# Substitutions in a minibinder against a Prevotellamassilia sigma factor

The target was a sigma-70 family RNA polymerase sigma factor from Prevotellamassilia, or possibly one domain of it. Proteins of this family direct bacterial RNA polymerase to promoters.

Target sequence: MTHAEFEHTIPHLRPLMVRVGLDFFGNAEDAEDVAQDSLIRLWTYCEKLNAQRNLEALAVMVAKNVCVERYHKLGQIPTSPLEESLAPCTTEADAPLLAQEAMQRINHAMRQLSPREQSLFKARHIDDKSVDEIAAEAHLPKPSVKSMISMAKAKLKRLIDNEK

The site was mostly helical. Target residues A57, L58 and M61 formed its hydrophobic middle, with F24, K64, C67, V68 and Y71 to one side. On the other side lay Y45, K48 and a loop carrying L49, N50, R53 and N54.

Starting binder, 74 residues: SLEELEKFMKDSVETYGNLAKKLTNFDEYDYGIAIQLYGALQALINGEASEAIKEAARELAEEVEEMIEDYENQ

A model of the two together, with the target as the first chain:
Amino acid sequence: MTHAEFEHTIPHLRPLMVRVGLDFFGNAEDAEDVAQDSLIRLWTYCEKLNAQRNLEALAVMVAKNVCVERYHKLGQIPTSPLEESLAPCTTEADAPLLAQEAMQRINHAMRQLSPREQSLFKARHIDDKSVDEIAAEAHLPKPSVKSMISMAKAKLKRLIDNEK
Amino acid sequence: SLEELEKFMKDSVETYGNLAKKLTNFDEYDYGIAIQLYGALQALINGEASEAIKEAARELAEEVEEMIEDYENQ
């Protein structure tokens, strides 16, 4: 699906991923960070995805993975189980605004990449070019292109994580 | 608690396994899902999970990796 089509799924997917973060960390701030990181991951691969092919299950899986990675990075035990009286950090009425804010954060982080990093990332993840096509166009070895794209994606994730 | 973390990790591997089982007519969209699934399994393997959970995740990661490689080599 295109990035524009992906944006239309955000209001539906985001609450699912917030719930995963709430169940794991027990607080709204961490849950919102889990959902944001999860949306970025899905956004970077959305051209490989289809809204009708397990997208909700994938979103839940990605959010669980984000929780695991954040726990490992922070070395923290979850603070407490979520209680019903403390449950919602977001509502369905808030979903469109929170989706717009999520996309603004992605766009901001993209602008902080170098021109080469942006070009390689866009070629692979927006234009859906193969690594072979990118390597041929850039006159670079295929392993070098794979490494540069992986590093650009990792840098994007770090920029978004560091803006917390 | 450590017990709550263990349960979450176990539930996560089960969730990942159930998703992998749905990738039956492996096309470009199942491939996209498989890439994400492999990354999730690697993060769990390299993290704080118990060795029993890591072993289950490695087995599933091998199955998912074969799906990915078969698609990429066709």
């Amino acid at each position: 699906m295109t990035h524009a089509e992906f944006e239309h799924t955000i209001p539906h997917l985001r609450p699912l991923m917030v719930r995963v973060g709430l169940d794991f960390f027990g607080n709204a701030e961490d849950a919102e960070d889990v959902a944001q990181d999860s949306l970025i991951r899905l956004w970077t691969y959305c051209e490989k995805l289809n809204a009708q092919r397990n997208l909700e299950a994938l979103a839940v899986m990605v959010a669980k993975n984000v929780c695991v990675e954040r726990y490992h990075k922070l070395g923290q035990i979850p603070t407490s189980p979520l209680e019903e009286s403390l449950a919602p950090c977001t509502t369905e009425a808030d979903a469109p605004l929170l989706a717009q804010e999520a996309m603004q954060r992605i766009n901001h982080a993209m602008r902080q990449l170098s021109p080469r990093e942006q070009s390689l990332f866009k070629a692979r993840h927006i234009d859906d070019k193969s690594v072979d096509e990118i390597a041929a166009e850039a006159h670079l070895p295929k392993p070098s292109v794979k490494s540069m794209i992986s590093m650009a994606k990792a840098k994007l994730k770090r920029l978004i994580d560091n803006e917390k | 608690s450590l017990e709550e973390l263990e349960k979450f990790m176990k539930d996560s591997v089960e969730t990942y396994g159930n998703l992998a089982k749905k990738l039956t007519n492996f096309d470009e969209y199942d491939y996209g899902i498989a890439i994400q699934l492999y990354g999730a399994l690697q993060a769990l393997i390299n993290g704080e999970a118990s060795e029993a959970i890591k072993e289950a995740a490695r087995e599933l990661a091998e199955e998912v990796e074969e799906m990915i490689e078969d698609y990429e080599n066709q």

The binder laid two helices across this surface. The first presented L5, F8, M9, Y16 and L19, and the second Y29, I33, L37 and A40, while binder D27 and D30 formed salt bridges with target R53. All structures and changes in binding described here came from computation, and none was checked by experiment. Each trial was compared with the reference, meaning the best design up to that point.

## Trial 1: F to W at position 8 and L to P at position 19

Both substitutions fell in the binder's first helix, where F8 had rested against target F24, K64, C67 and V68, and L19 against target N54, A57, L58 and M61. The pair was predicted to diminish binding sharply. No reliable model of the complex emerged. Proline lacks the amide hydrogen that a helix needs, making it the likelier culprit, but the larger tryptophan may also have fitted poorly.

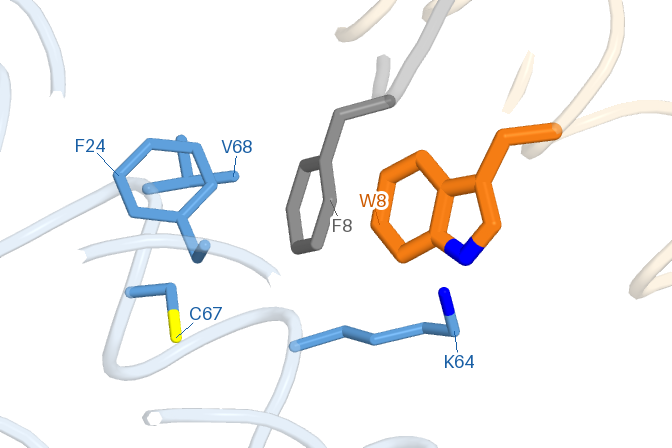
F to W at position 8, overlaid on the reference pose, with the old side chain in gray, the new one in orange, and target F24, K64, C67 and V68 in blue. In every panel, a dashed line is a polar contact in that particular model; the text follows the consensus of the predictions, so the two can differ.

## Trial 2: I to L at position 33 and L to Y at position 37

In the second helix, binder I33 had touched target L58, and L37 had touched target M61. Predicted binding fell steeply when both were replaced, and the variant could not be placed with confidence. Tyrosine may have been too bulky beside M61, although the reshaped side chain at 33 could have contributed.

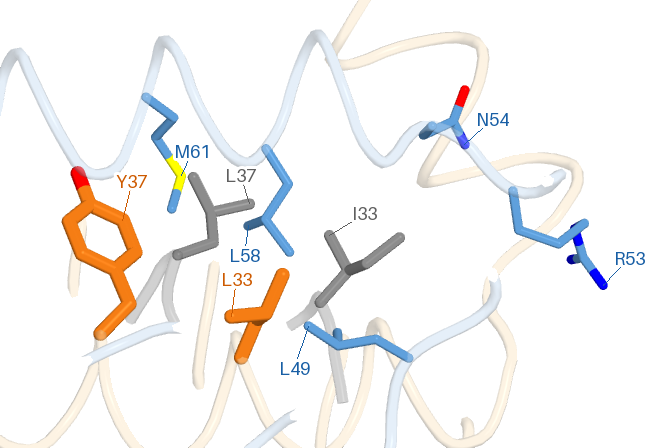
I to L at position 33 and L to Y at position 37, overlaid on the reference pose near target L49, L58 and M61.

## Trial 3: Y to N at position 29

Binder Y29, near the beginning of the second helix, had lain against target loop residues L49 and N50. Asparagine here was predicted to diminish binding greatly. The binding geometry became uncertain, but such a short side chain plausibly failed to reach the loop that the ring had covered.

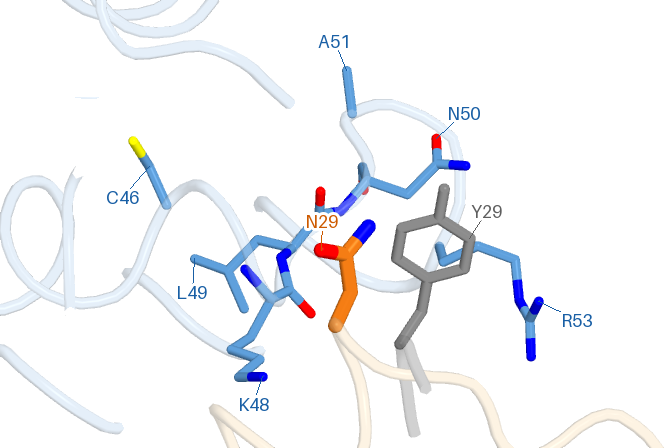
Y to N at position 29, overlaid on the reference pose beside target K48, L49, N50 and R53.

## Trial 4: E to N at position 28

Next door in the same helix, binder E28 had only grazed target K48. The substitution diminished predicted binding and left no dependable pose. So marginal a contact explains little. The loss of attraction to the lysine, or asparagine's lower helix propensity, may have mattered.

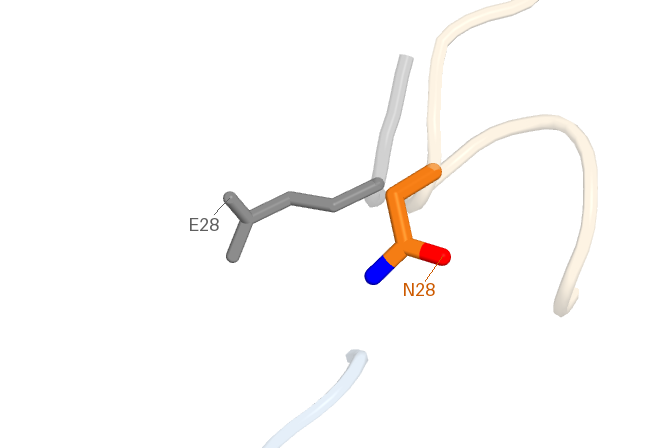
E to N at position 28, with no target residue near enough to be drawn.

## Trial 5: K to E at position 22

Late in the first helix, binder K22 had leaned on target N54. Reversing its charge was predicted to diminish binding. The new contacts could not be assigned. Glutamate may have lost the packing of the long lysine chain, or been unfavorable near the binder's own acidic stretch around D27.

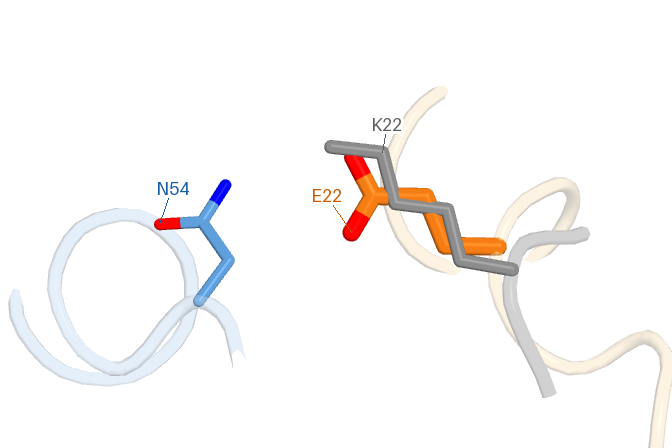
K to E at position 22, beside target N54.

## Trial 6: Y to A at position 16 and Y to N at position 29

Binder Y16 had covered target M61 from the first helix, while Y29 had met target L49 and N50. Removing both rings brought a large predicted loss of binding, with no trustworthy pose. Asparagine at 29 had been very damaging alone, so the cost of alanine at 16 could not be separated out.

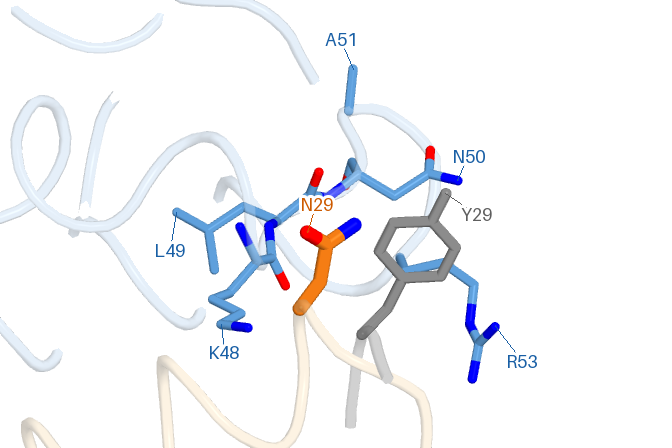
Y to N at position 29 in the double variant, overlaid on the reference pose near target L49, N50 and R53.

## Trial 7: L to D at position 37

Binder L37 had sat against target M61 in the middle of the interface. With aspartate there, computed binding was severely diminished and no clear arrangement of the chains remained. Burying a carboxylate against methionine would strip it of water without supplying a partner charge, which probably accounts for the loss.

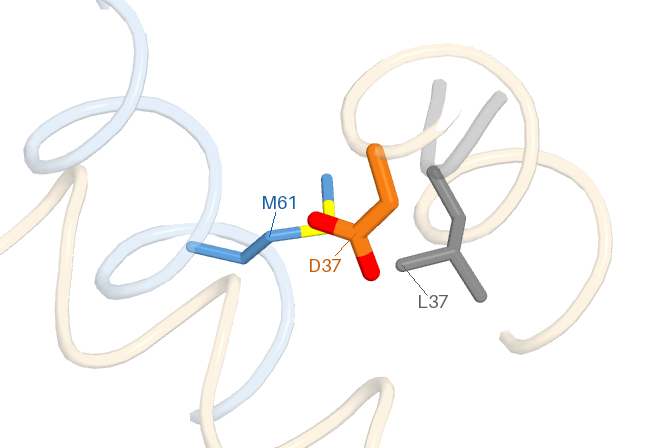
L to D at position 37, overlaid on the reference pose against target M61.

## Trial 8: E to F at position 4 and Y to E at position 16

In the first helix, binder E4 had just brushed target P81, whereas Y16 had contacted target M61. Together the substitutions were predicted to diminish binding strongly. No pose was reliable enough to interpret. A charge in place of the ring beside M61 seemed the more likely cause, though neither change was tried alone.

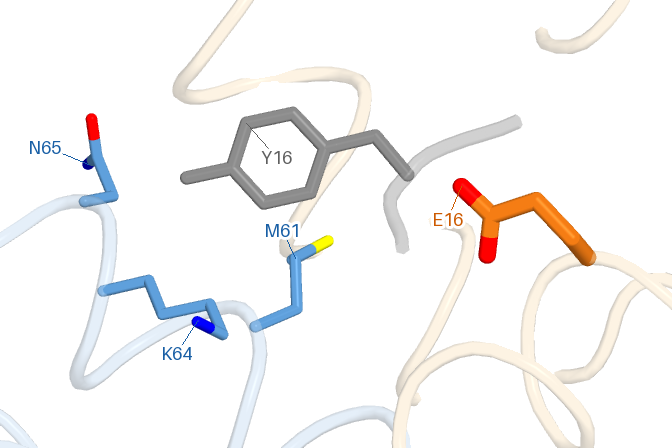
Y to E at position 16, overlaid on the reference pose near target M61, K64 and N65.

## Trial 9: G to F at position 32 and E to P at position 48

Binder G32, in the second helix, had scarcely reached target K48. Binder E48, in the loop after that helix, had rested on target H72. This pair was predicted to boost binding greatly, and both substitutions were carried forward in the new reference.

F32 lay against target Y45 and K48, and P48 against target Y71. Elsewhere, binder F8 exchanged target V68 for V20, binder S12 gained a hydrogen bond to target K64, and binder Y29 reached target K48. Phenylalanine probably filled space that glycine had left empty and steadied the helix, while proline may have stiffened the loop. Their separate shares were unknown.

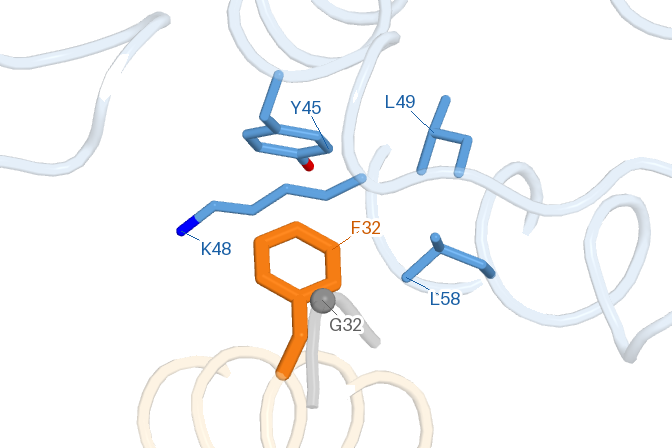
G to F at position 32, among target Y45, K48, L49 and L58.

## Trial 10: L to V at position 37

Binder L37 still met target M61 in the new reference. Shortening it to valine left predicted binding essentially unchanged, and leucine was retained. V37 kept the M61 contact, although the hydrogen bond from binder S12 to target K64 disappeared. A smaller aliphatic group apparently sufficed where aspartate had not.

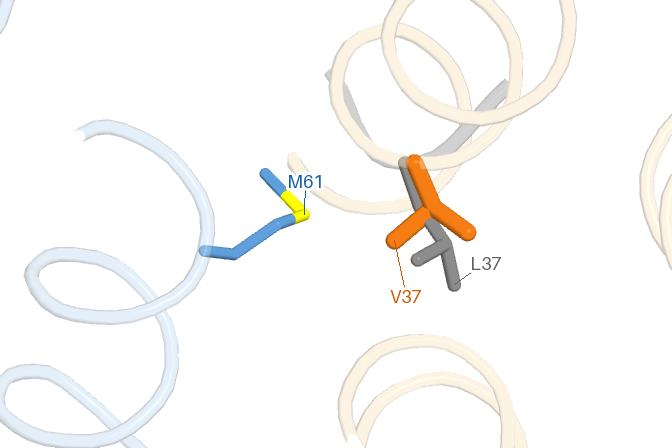
L to V at position 37, against target M61.

## Trial 11: M to F at position 9 and D to L at position 30

Binder M9 had touched target V68 from the first helix, and D30 had paired with target R53 from the second. Binding was predicted to diminish drastically, and the complex was no longer well defined. Leucine could not have kept the salt bridge, and a rigid ring at 9 may have crowded V68. Either could explain the result.

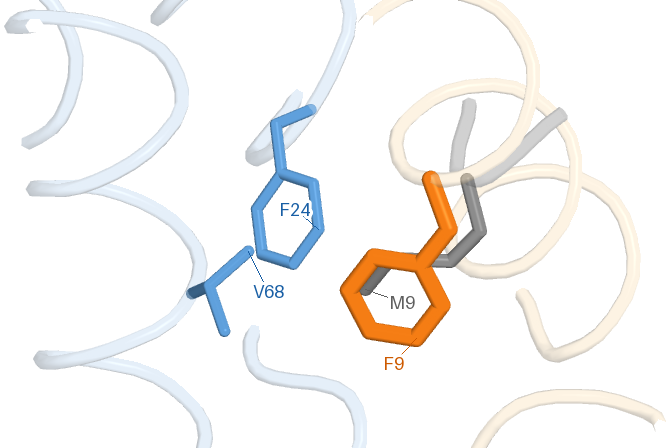
M to F at position 9, overlaid on the reference pose near target F24 and V68.

## Trial 12: E to K at position 4

Near the binder's amino terminus, E4 had no consistent target contact in the reference. Lysine was predicted to boost binding, and this variant became the reference. K4 made only glancing contact with target D23 and L82, while binder F32 picked up target L49. The benefit may have been electrostatic, since target D23, E83 and E84 made the neighborhood acidic, but no salt bridge appeared.

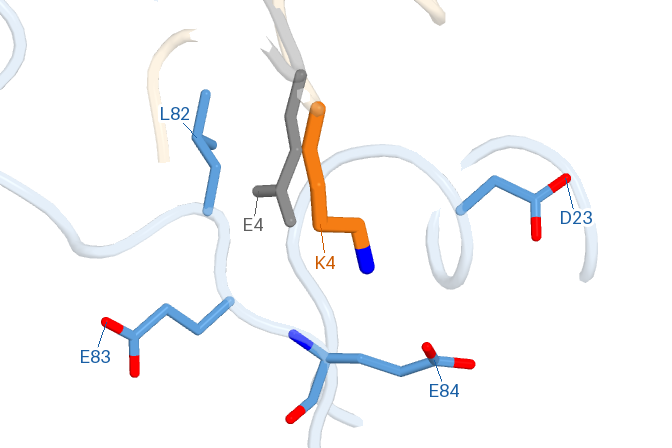
E to K at position 4, near target D23, L82, E83 and E84.

## Trial 13: Y to E at position 29 and A to T at position 43

By now binder Y29 lay against target K48, L49, N50 and R53, with hydrogen bonds to the backbone of the last two. Farther along the second helix, A43 had only skimmed target N65 and V68. The two substitutions boosted predicted binding, and both passed into the reference.

E29 kept the contact with target L49 and a hydrogen bond to the N50 backbone. T43 formed a hydrogen bond with target N65 and fitted against V68 and E69. Binder S12 lost its bond to target K64, and binder Q36 its contact with target L58. Threonine's added contacts may have driven the gain, with glutamate long enough to reach a loop that asparagine perhaps missed, but neither was isolated.

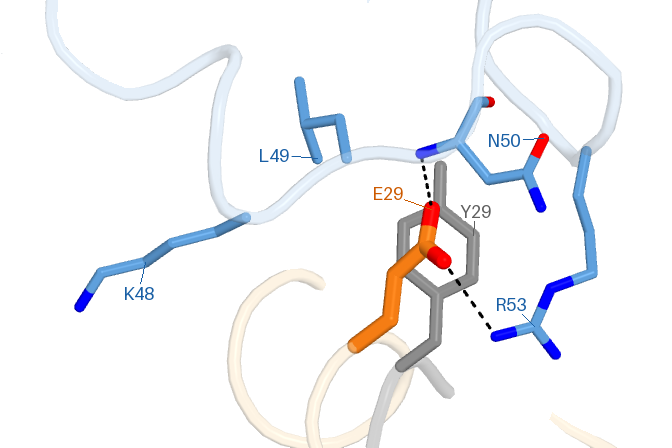
Y to E at position 29, beside target K48, L49, N50 and R53.

## Trial 14: L to I at position 5 and F to D at position 8

Binder L5 and F8 had both contacted target F24, and F8 also reached target V20, K64 and C67. The prediction for this pair was greatly diminished binding, without a credible pose. Putting a small charged group in the ring's largely nonpolar pocket was probably the main fault, though isoleucine could have added to it.

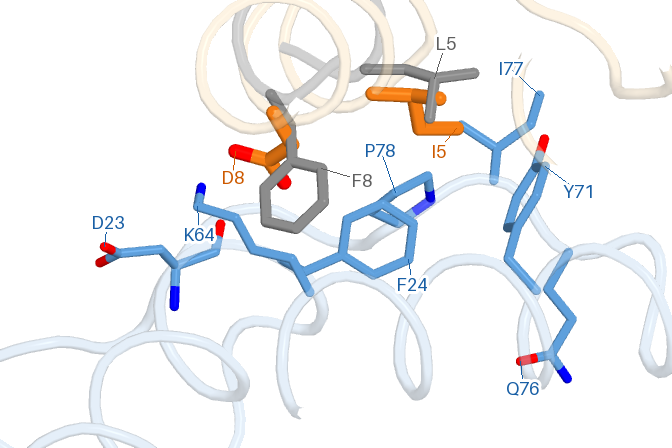
L to I at position 5 and F to D at position 8, overlaid on the reference pose near target D23, F24, K64 and Y71.

## Trial 15: I to L at position 33

Binder I33 had sat between target L49 and L58. Leucine, this time on its own, was predicted to diminish binding. L33 kept target L58 but traded L49 for N54, and binder L19 lost target A57. The two side chains are the same size, so the position of the branch seemed to matter. This substitution may therefore have borne part of the loss in trial 2.

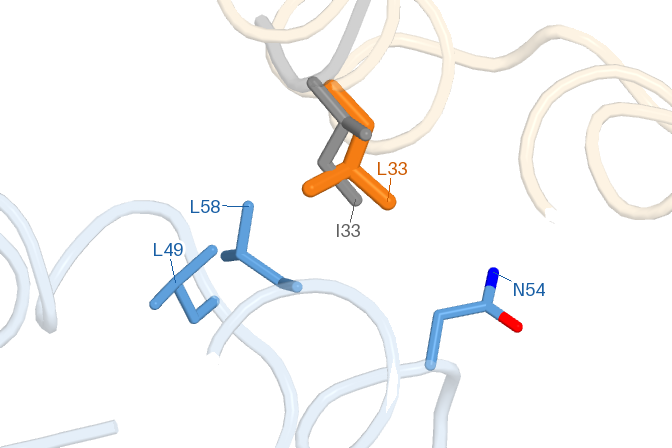
I to L at position 33, among target L49, N54 and L58.

## Trial 16: K to T at position 4

Binder K4 had made fleeting contacts with target D23, F24, T79 and P81. Threonine made no appreciable difference to predicted binding, so lysine stayed. T4 merely brushed target P78. That a neutral residue did about as well suggested that trial 12 owed more to removing glutamate than to adding a positive charge.

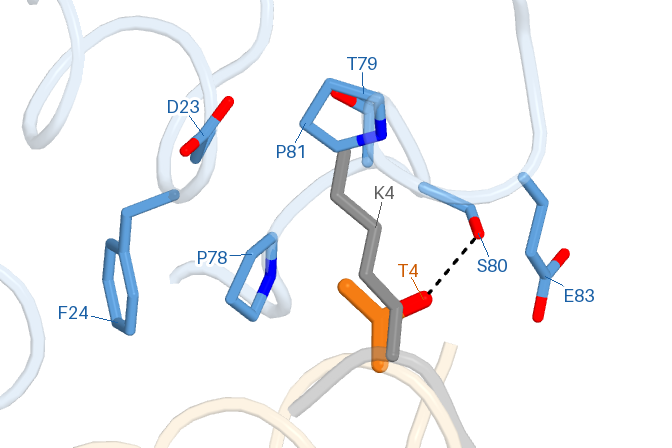
K to T at position 4, near target D23, F24, P78, T79 and P81.

## Trial 17: T to D at position 24 and T to R at position 43

Binder T24, in the loop between the two helices, had no persistent target contact. T43 had bonded to target N65 and touched V68 and E69. Replacing both was predicted to diminish binding heavily, and the binder's placement became uncertain. Arginine probably overfilled the space that suited threonine, although an effect of aspartate on the loop could not be excluded.

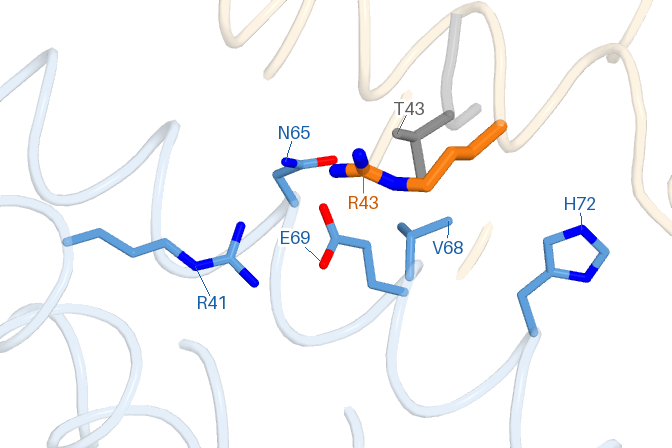
T to R at position 43, overlaid on the reference pose near target R41, N65, V68, E69 and H72.

## The best design and what the predictions favor

The best design was the variant from trial 13, predicted to bind far better than the start. It differed from the start in carrying K4, E29, F32, T43 and P48.

Final sequence: SLEKLEKFMKDSVETYGNLAKKLTNFDEEDYFIAIQLYGALQTLINGPASEAIKEAARELAEEVEEMIEDYENQ

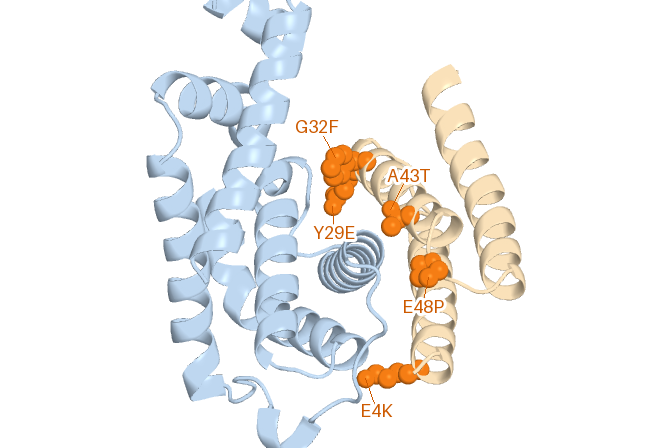
The final complex, with the target in pale blue, the binder in pale orange and the side chains that differ from the start as orange spheres.

In this confidently modelled complex, the predictions favored a hydrophobic core. Binder F8 sat against target V20, F24, K64 and C67, flanked by binder L5 and M9, while binder Y16, L19, L37 and A40 surrounded target M61. Position 37 accepted leucine or valine, whereas position 33 preferred isoleucine to leucine.

Around that core, the favored binder had an aromatic ring at 32 against target Y45 and K48 together with proline at 48 against target Y71. It also combined threonine at 43, bonded to target N65, with a side chain at 29 long enough to reach the target N50 backbone. It kept aspartates at 27 and 30 for target R53 and lysine at 22 for target N54, and position 4 could be lysine or threonine.

The predictions argued against acidic residues at binder positions 4, 22 and 37, and against asparagine at 28 or 29. With less certainty, because these came in pairs, they also disfavored acids at 8 or 16, proline within the first helix, loss of the salt bridge at 30, and bulkier side chains at 8, 9, 37 or 43.